Designing a minibinder for an HxlR family transcriptional regulator

How does a small protein grip a surface that is partly oily and partly charged? Our target, an HxlR family transcriptional regulator, offers helices on which valines, leucines and isoleucines lie among acidic and basic side chains. Covering nonpolar surface generally pays, but taking water away from a charge carries a cost.

The target sequence: MEFVADCRLRMATDLFTHVWDPVVLAALTAGPQRRRALRVNIGGISDKSLTEALERLVGSGLVHRRSYAEAPPRVDYALTALGRTFADGPMRALADWVVQHGDDLIEAEEAP

The starting binder, a helical design of 68 residues: SEDDEELRRLIEEAKKADLETQKRLIKEAIKLYRRMIREGKVTPKSEDYLKEIPAVFLLYLRRRRAAR

Backbone model:
Amino acid sequence: MEFVADCRLRMATDLFTHVWDPVVLAALTAGPQRRRALRVNIGGISDKSLTEALERLVGSGLVHRRSYAEAPPRVDYALTALGRTFADGPMRALADWVVQHGDDLIEAEEAP
Amino acid sequence: SEDDEELRRLIEEAKKADLETQKRLIKEAIKLYRRMIREGKVTPKSEDYLKEIPAVFLLYLRRRRAAR
Repeated sequence: MEFVADCRLRMATDLFTHVWDPVVLAALTAGPQRRRALRVNIGGISDKSLTEALERLVGSGLVHRRSYAEAPPRVDYALTALGRTFADGPMRALADWVVQHGDDLIEAEEAP
Repeated sequence: SEDDEELRRLIEEAKKADLETQKRLIKEAIKLYRRMIREGKVTPKSEDYLKEIPAVFLLYLRRRRAAR
């Protein structure tokens, strides 16, 4: 897929286009969660935004919707292996940078 | 630990705060985590919370841009 070198970068950064997608991924690093738990743990997210984020993440292969044959039946969401690599790689690198420089970025954008 | 609980509290409150409060809480969370690194007090639990800091930071930046 060599013709998509620029497209690969754009596809990788599309995750950060939608503000809630990395938030949902981060919440799932602690383990699988039901939709209601995600809604509570994330906070500040609407049902619509959570639905759209989960649909995008499932569709992109970073999150897996799982069904359990229990009584009563339940569904949760979990990181796929690919989603785990994204969380542990790019997102961890961003986290480290934000810890070191995030307050500086906030102050720089406020400068006249 | 107490630092882990404080970090969790800051992050959870930042997720639902108004824009100016969110900015303050994110700065506090960043400073707290930086101190935990410096003091060698980072735990597996605090590392789980670390992944949420950039997500809330990005949320803040988007909300600030939308408010302009």

Every structure and binding outcome here is computed rather than measured. Each round mutates the best design so far, and only improvements carry forward.

True or false: K51N with F57I, both in the binder's third helix, weakens binding? True, the prediction is weaker. K51 had a salt bridge to target D88, while F57 lay against target V98, G102, L105 and I106. The mutant cannot be placed reliably on the target, and either mutation could be responsible.

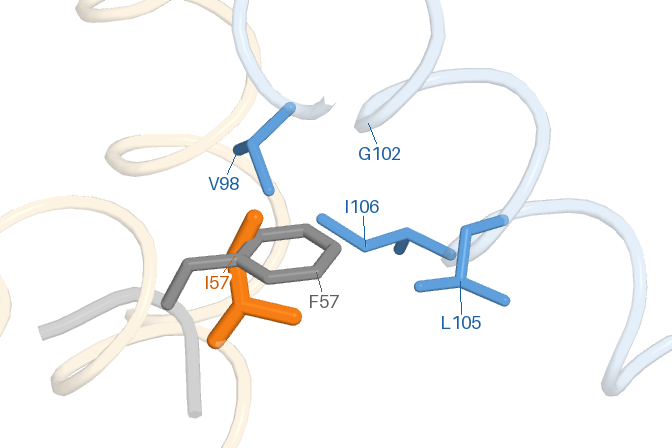
F57I beside target V98, G102, L105 and I106, with the old side chain gray, the new one orange and target residues blue. Here and below, any dashes link polar atoms that lie close in one sampled model; only those that persist from model to model count as bonds in the text.

Is the R34N variant a stronger binder? No, it is predicted to be weaker. This second-helix arginine paired with target D103 and hydrogen-bonded to the backbone of target V99. Short, neutral asparagine probably cannot do both jobs, though no dependable model of the complex emerges.

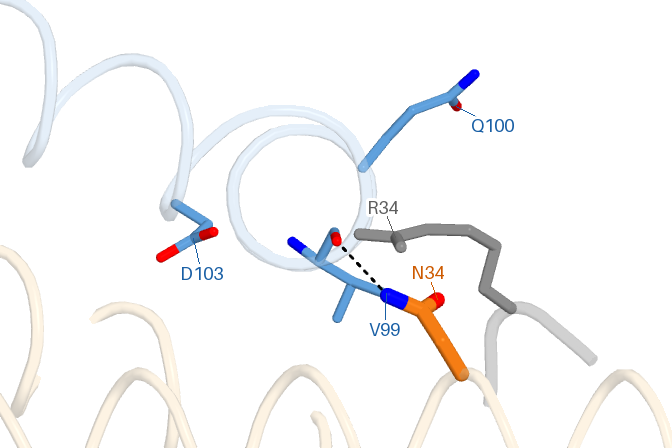
R34N near target V99, Q100 and D103.

How does P54L bind compared with the best design so far? More tightly, by prediction, so we keep it. Proline touched target L94 and A95, and leucine reaches target M91 as well. It plausibly fills this nonpolar spot better, while also restoring a backbone hydrogen-bond donor within the third helix.

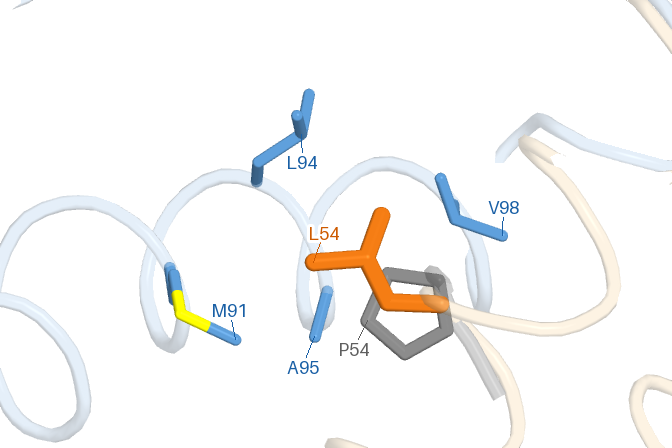
P54L beside target M91, L94, A95 and V98.

What's the verdict on L59F with R64Y, further along that helix? No real change in predicted binding. Phenylalanine meets the same target residues as leucine, V19 and W20. Tyrosine keeps arginine's contact with target E109, adds a hydrogen bond to its backbone and touches neighboring E110. Extra contacts do not guarantee a gain.

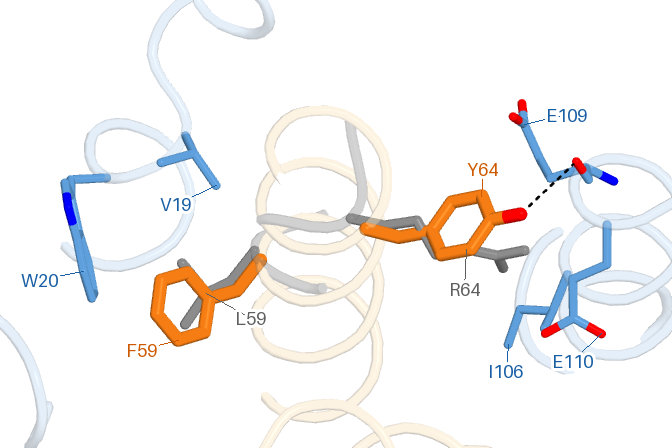
R64Y and L59F with target V19, W20, E109 and E110.

Suppose we swap in A55L, midway along the third helix: is that an upgrade? No, the predicted result is a wash. Leucine extends beyond target V23 to A26 and A27, but binder K15 loses its hold on target N41 and I42, and binder K51 loses its salt bridge. The gains and losses may cancel.

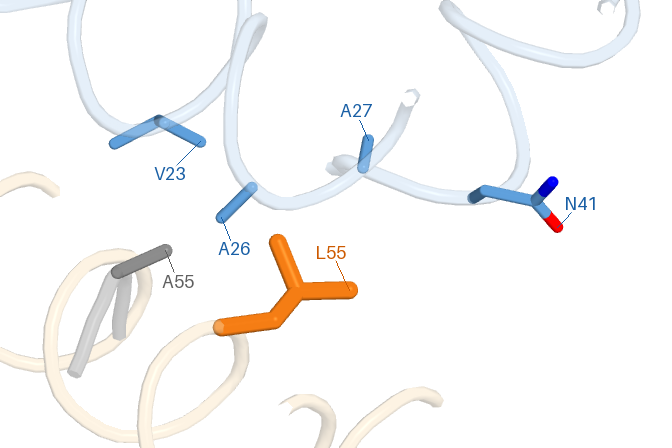
A55L near target V23, A26, A27 and N41.

True or false: I37Q, in the second helix, weakens binding? False; predicted binding barely shifts. Isoleucine only grazed target V99 and Q100, whereas glutamine hydrogen-bonds to Q100. That bond may be worth little more than the bonds to water it replaces.

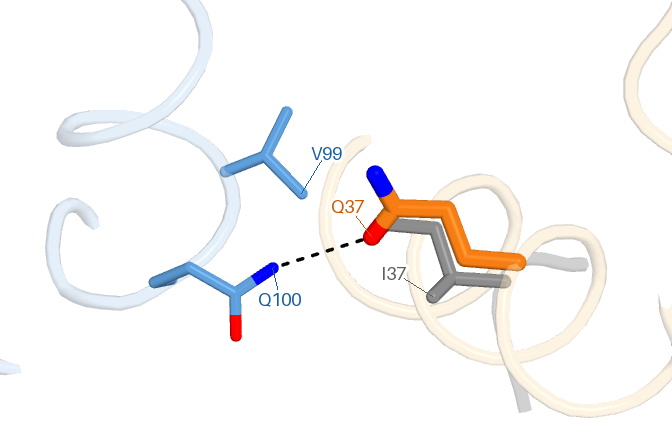
I37Q beside target V99 and Q100.

Is the D48N variant a stronger binder? No, it is expected to bind about as well. Both side chains merely brush target T29 from the third helix, so removing this charge seems to matter little.

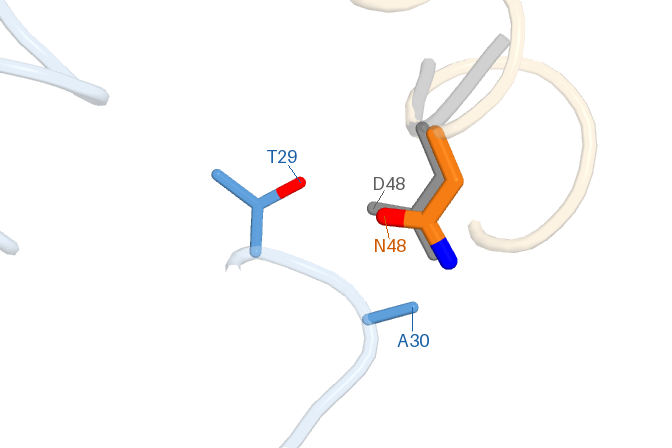
D48N near target T29 and A30.

How does R34Y with R62T compare with the best design so far? It is predicted to bind far more weakly. The mutations remove one arginine that paired with target D103 and another that rested on target V19, and no trustworthy bound arrangement results. The earlier R34N result makes position 34 a suspect, but this round cannot divide the blame.

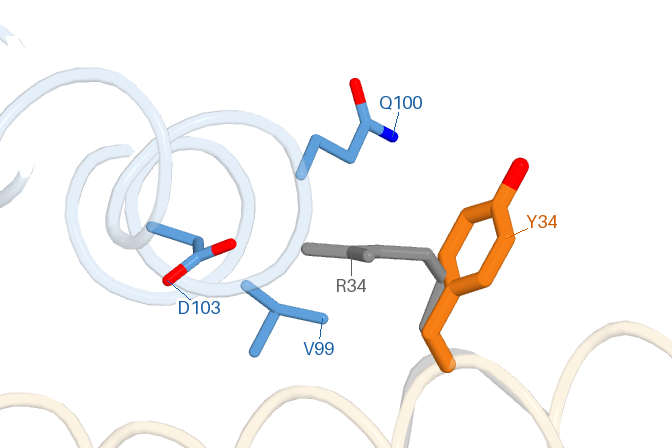
R34Y beside target V99, Q100 and D103.

What's the verdict on Y33F, in the second helix? Indifferent, with computed binding essentially unchanged. Either ring sits against target V99, suggesting that the hydroxyl contributes little.

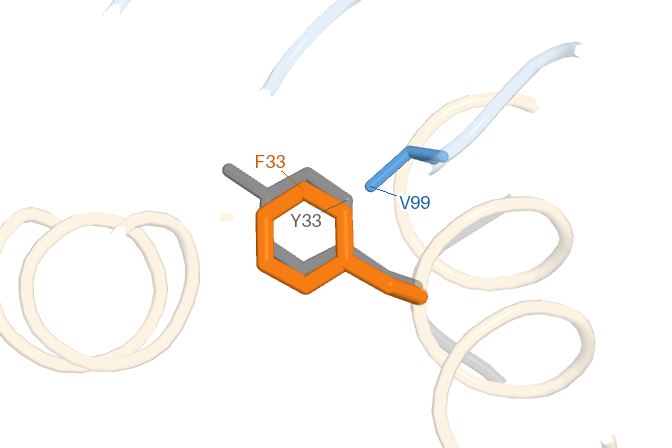
Y33F next to target V99.

Suppose we try F57R: would binding improve? No, it is a large predicted downgrade. Phenylalanine covered target V98, G102, L105 and I106, and the mutant finds no convincing fit. A flat ring probably suits the space over glycine, whereas arginine would bring a charge into nonpolar surroundings. The setback involving F57I is consistent with shape mattering too.

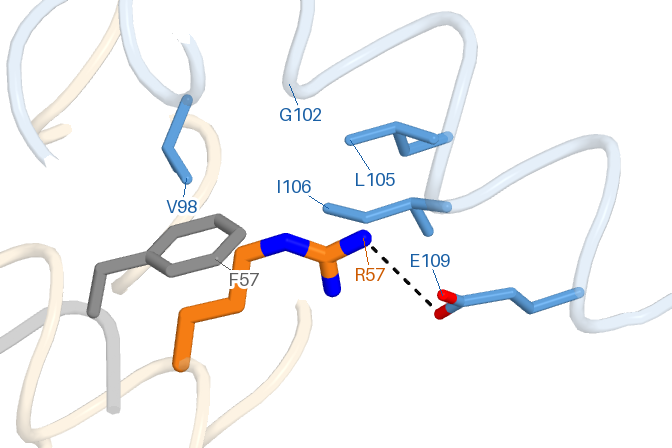
F57R with target V98, G102, L105, I106 and E109.

True or false: L50Q with I53R, both in the third helix, weakens binding? True, and the predicted loss is large. Leucine lay against target R92, A95 and V99, while glutamine scarcely reaches R92. At binder position 53, a glancing contact with target V98 gives way to packing on A95 and V99 and a salt bridge to D96, but the new arginine sits near the target's positive R92. Lost leucine packing, repulsion or both could outweigh the bridge.

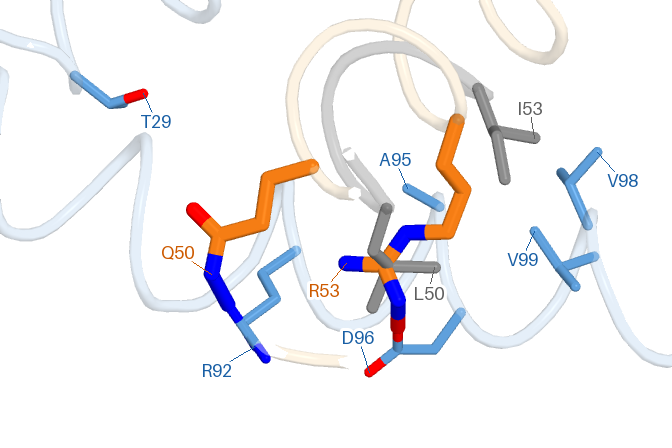
L50Q and I53R near target R92, A95, D96, V98 and V99.

Is the variant with L58I and L61R a stronger binder? Yes, stronger by prediction, and both third-helix mutations stay. Position 58 shifts from target F16 and P22 to P22 and V23. Position 61, which hardly met target L105, now forms a salt bridge with target E109. Charge pairing is an appealing explanation, but the repacking could matter as much.

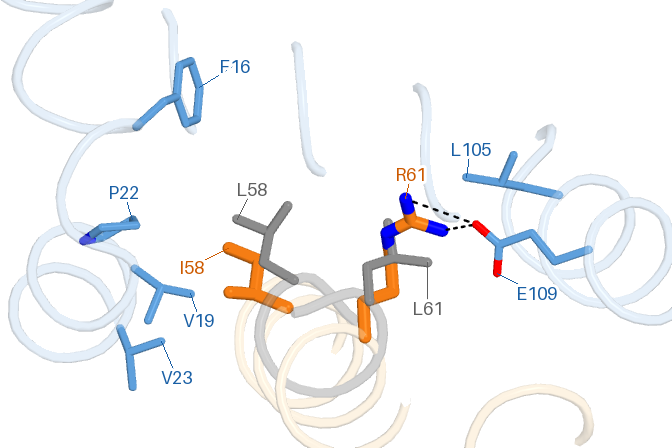
L58I and L61R with target F16, P22, V23, L105 and E109.

How does K15Y, in the first helix, compare with the best design so far? Its modelled binding is about the same. Lysine's hydrogen bond to the backbone of target N41 is exchanged for tyrosine's contacts with target V23, I42 and G43, apparently an even trade.

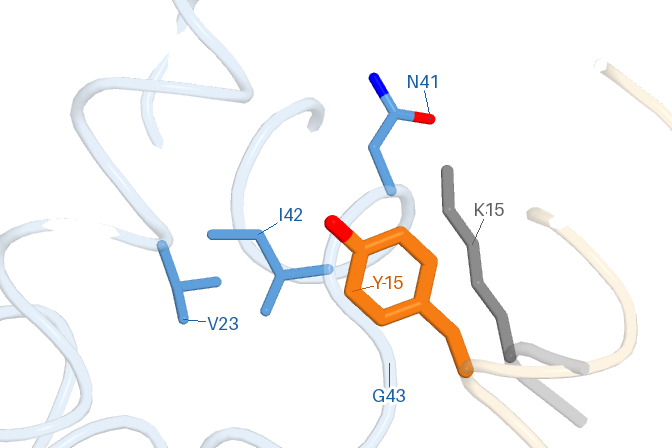
K15Y beside target V23, N41, I42 and G43.

What's the verdict on D48H? Favorable: predicted binding strengthens, and we keep it. Aspartate had no lasting contact in this design, while histidine hydrogen-bonds to target T29 and the backbone of target A30, and also rests against A30. Since asparagine made no real difference, the ring's reach is a likelier cause than loss of the negative charge alone.

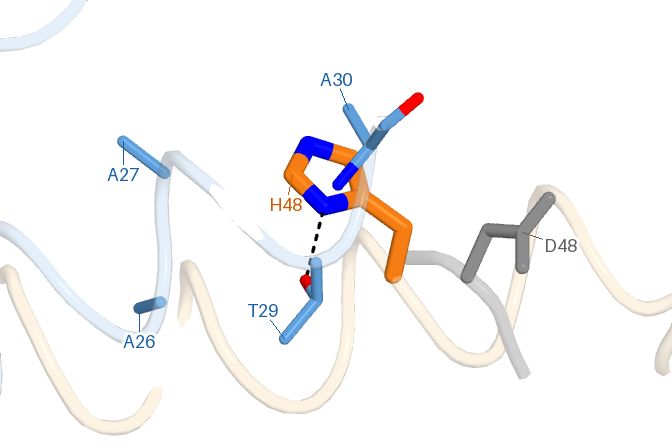
D48H near target A26, A27, T29 and A30.

Suppose we introduce K51Y with R62E: is that an upgrade? Yes, a predicted upgrade, and both carry forward. Tyrosine gives up lysine's salt bridge to target D88 but still touches target A26 and T29, adds M91 and R92, and hydrogen-bonds to the target backbone at A87. Glutamate touches target V19 as arginine did. The contacts point toward tyrosine, but neither mutation is tested alone. Notice that binder H48 loses its bond to target T29 and its packing against A30.

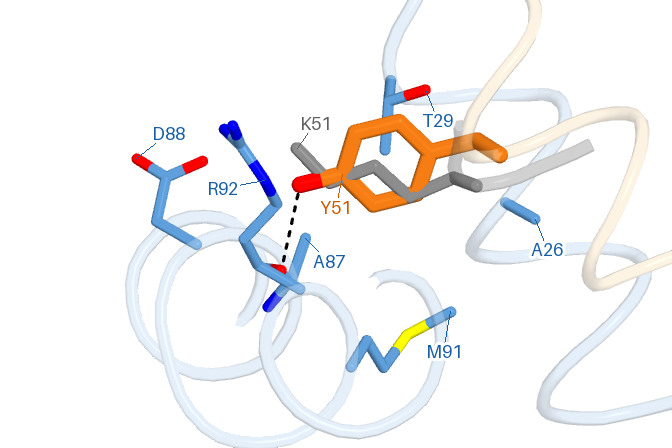
K51Y with target A26, T29, A87, D88, M91 and R92.

True or false: I11V with I30M weakens binding? False; the prediction hardly moves. In the second helix, methionine retains isoleucine's contacts with target V99, G102 and D103 and adds V98. Binder position 11, in the first helix, has no stable contact with the target either way.

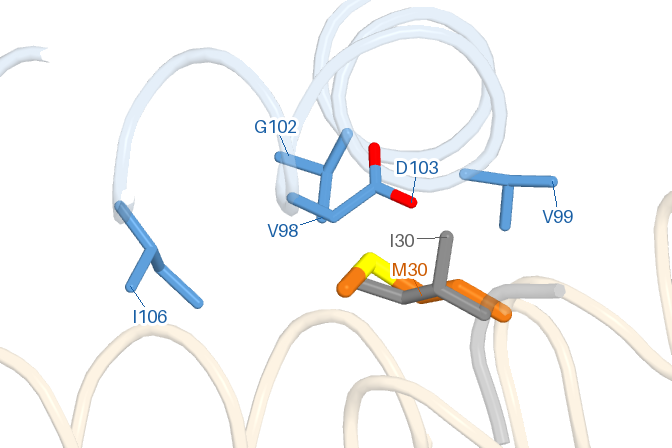
I30M beside target V98, V99, G102, D103 and I106.

Does I11V alone make a stronger binder? No, predicted binding is about equal. Neither side chain steadily engages the target, and the result suggests that I30M was close to neutral as well.

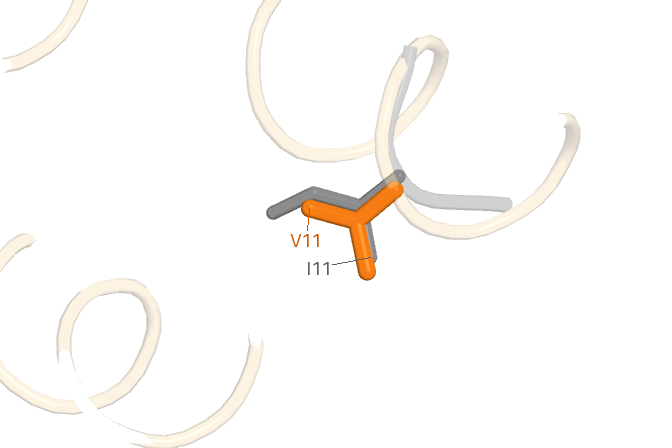
I11V, with no target residue near enough to draw.

The best design overall therefore carries D48H, K51Y, P54L, L58I, L61R and R62E, and is predicted to bind far better than the start, with a confidently modelled interface.

Its sequence: SEDDEELRRLIEEAKKADLETQKRLIKEAIKLYRRMIREGKVTPKSEHYLYEILAVFILYRERRRAAR

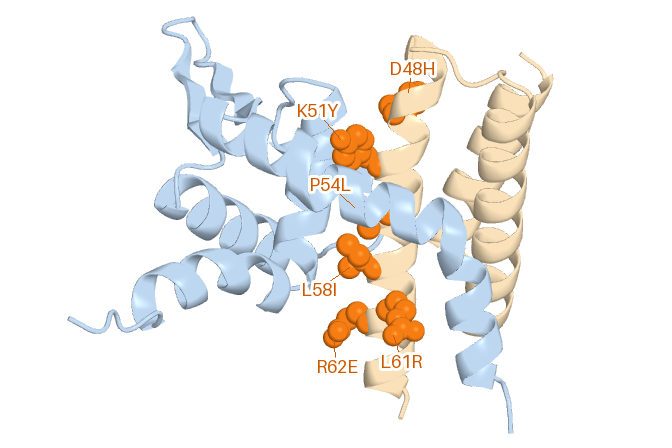
The final complex, with the target pale blue, the binder pale orange and side chains changed from the start as orange spheres.

So what does this target want? The predictions favor a nonpolar face on the binder's third helix: leucine at 54 against target L94 and A95, and phenylalanine at 57 over target V98, G102 and I106. Paired mutations lend less direct support to leucine at 50, tyrosine at 51 and isoleucine at 58. Around that face, they favor arginine at 34 for target D103 and perhaps at 61 for target E109. Histidine at 48 is favored when introduced, although its contacts do not persist, and position 62 accepts glutamate alongside binder Y51.

The predictions argue against putting a charge at 57, replacing the arginine at 34, or combining a polar 50 with a positive 53. They also give little reason to chase extra contacts at binder positions 15, 30, 37, 55 or 64, where the substitutions tried leave computed binding much as it was.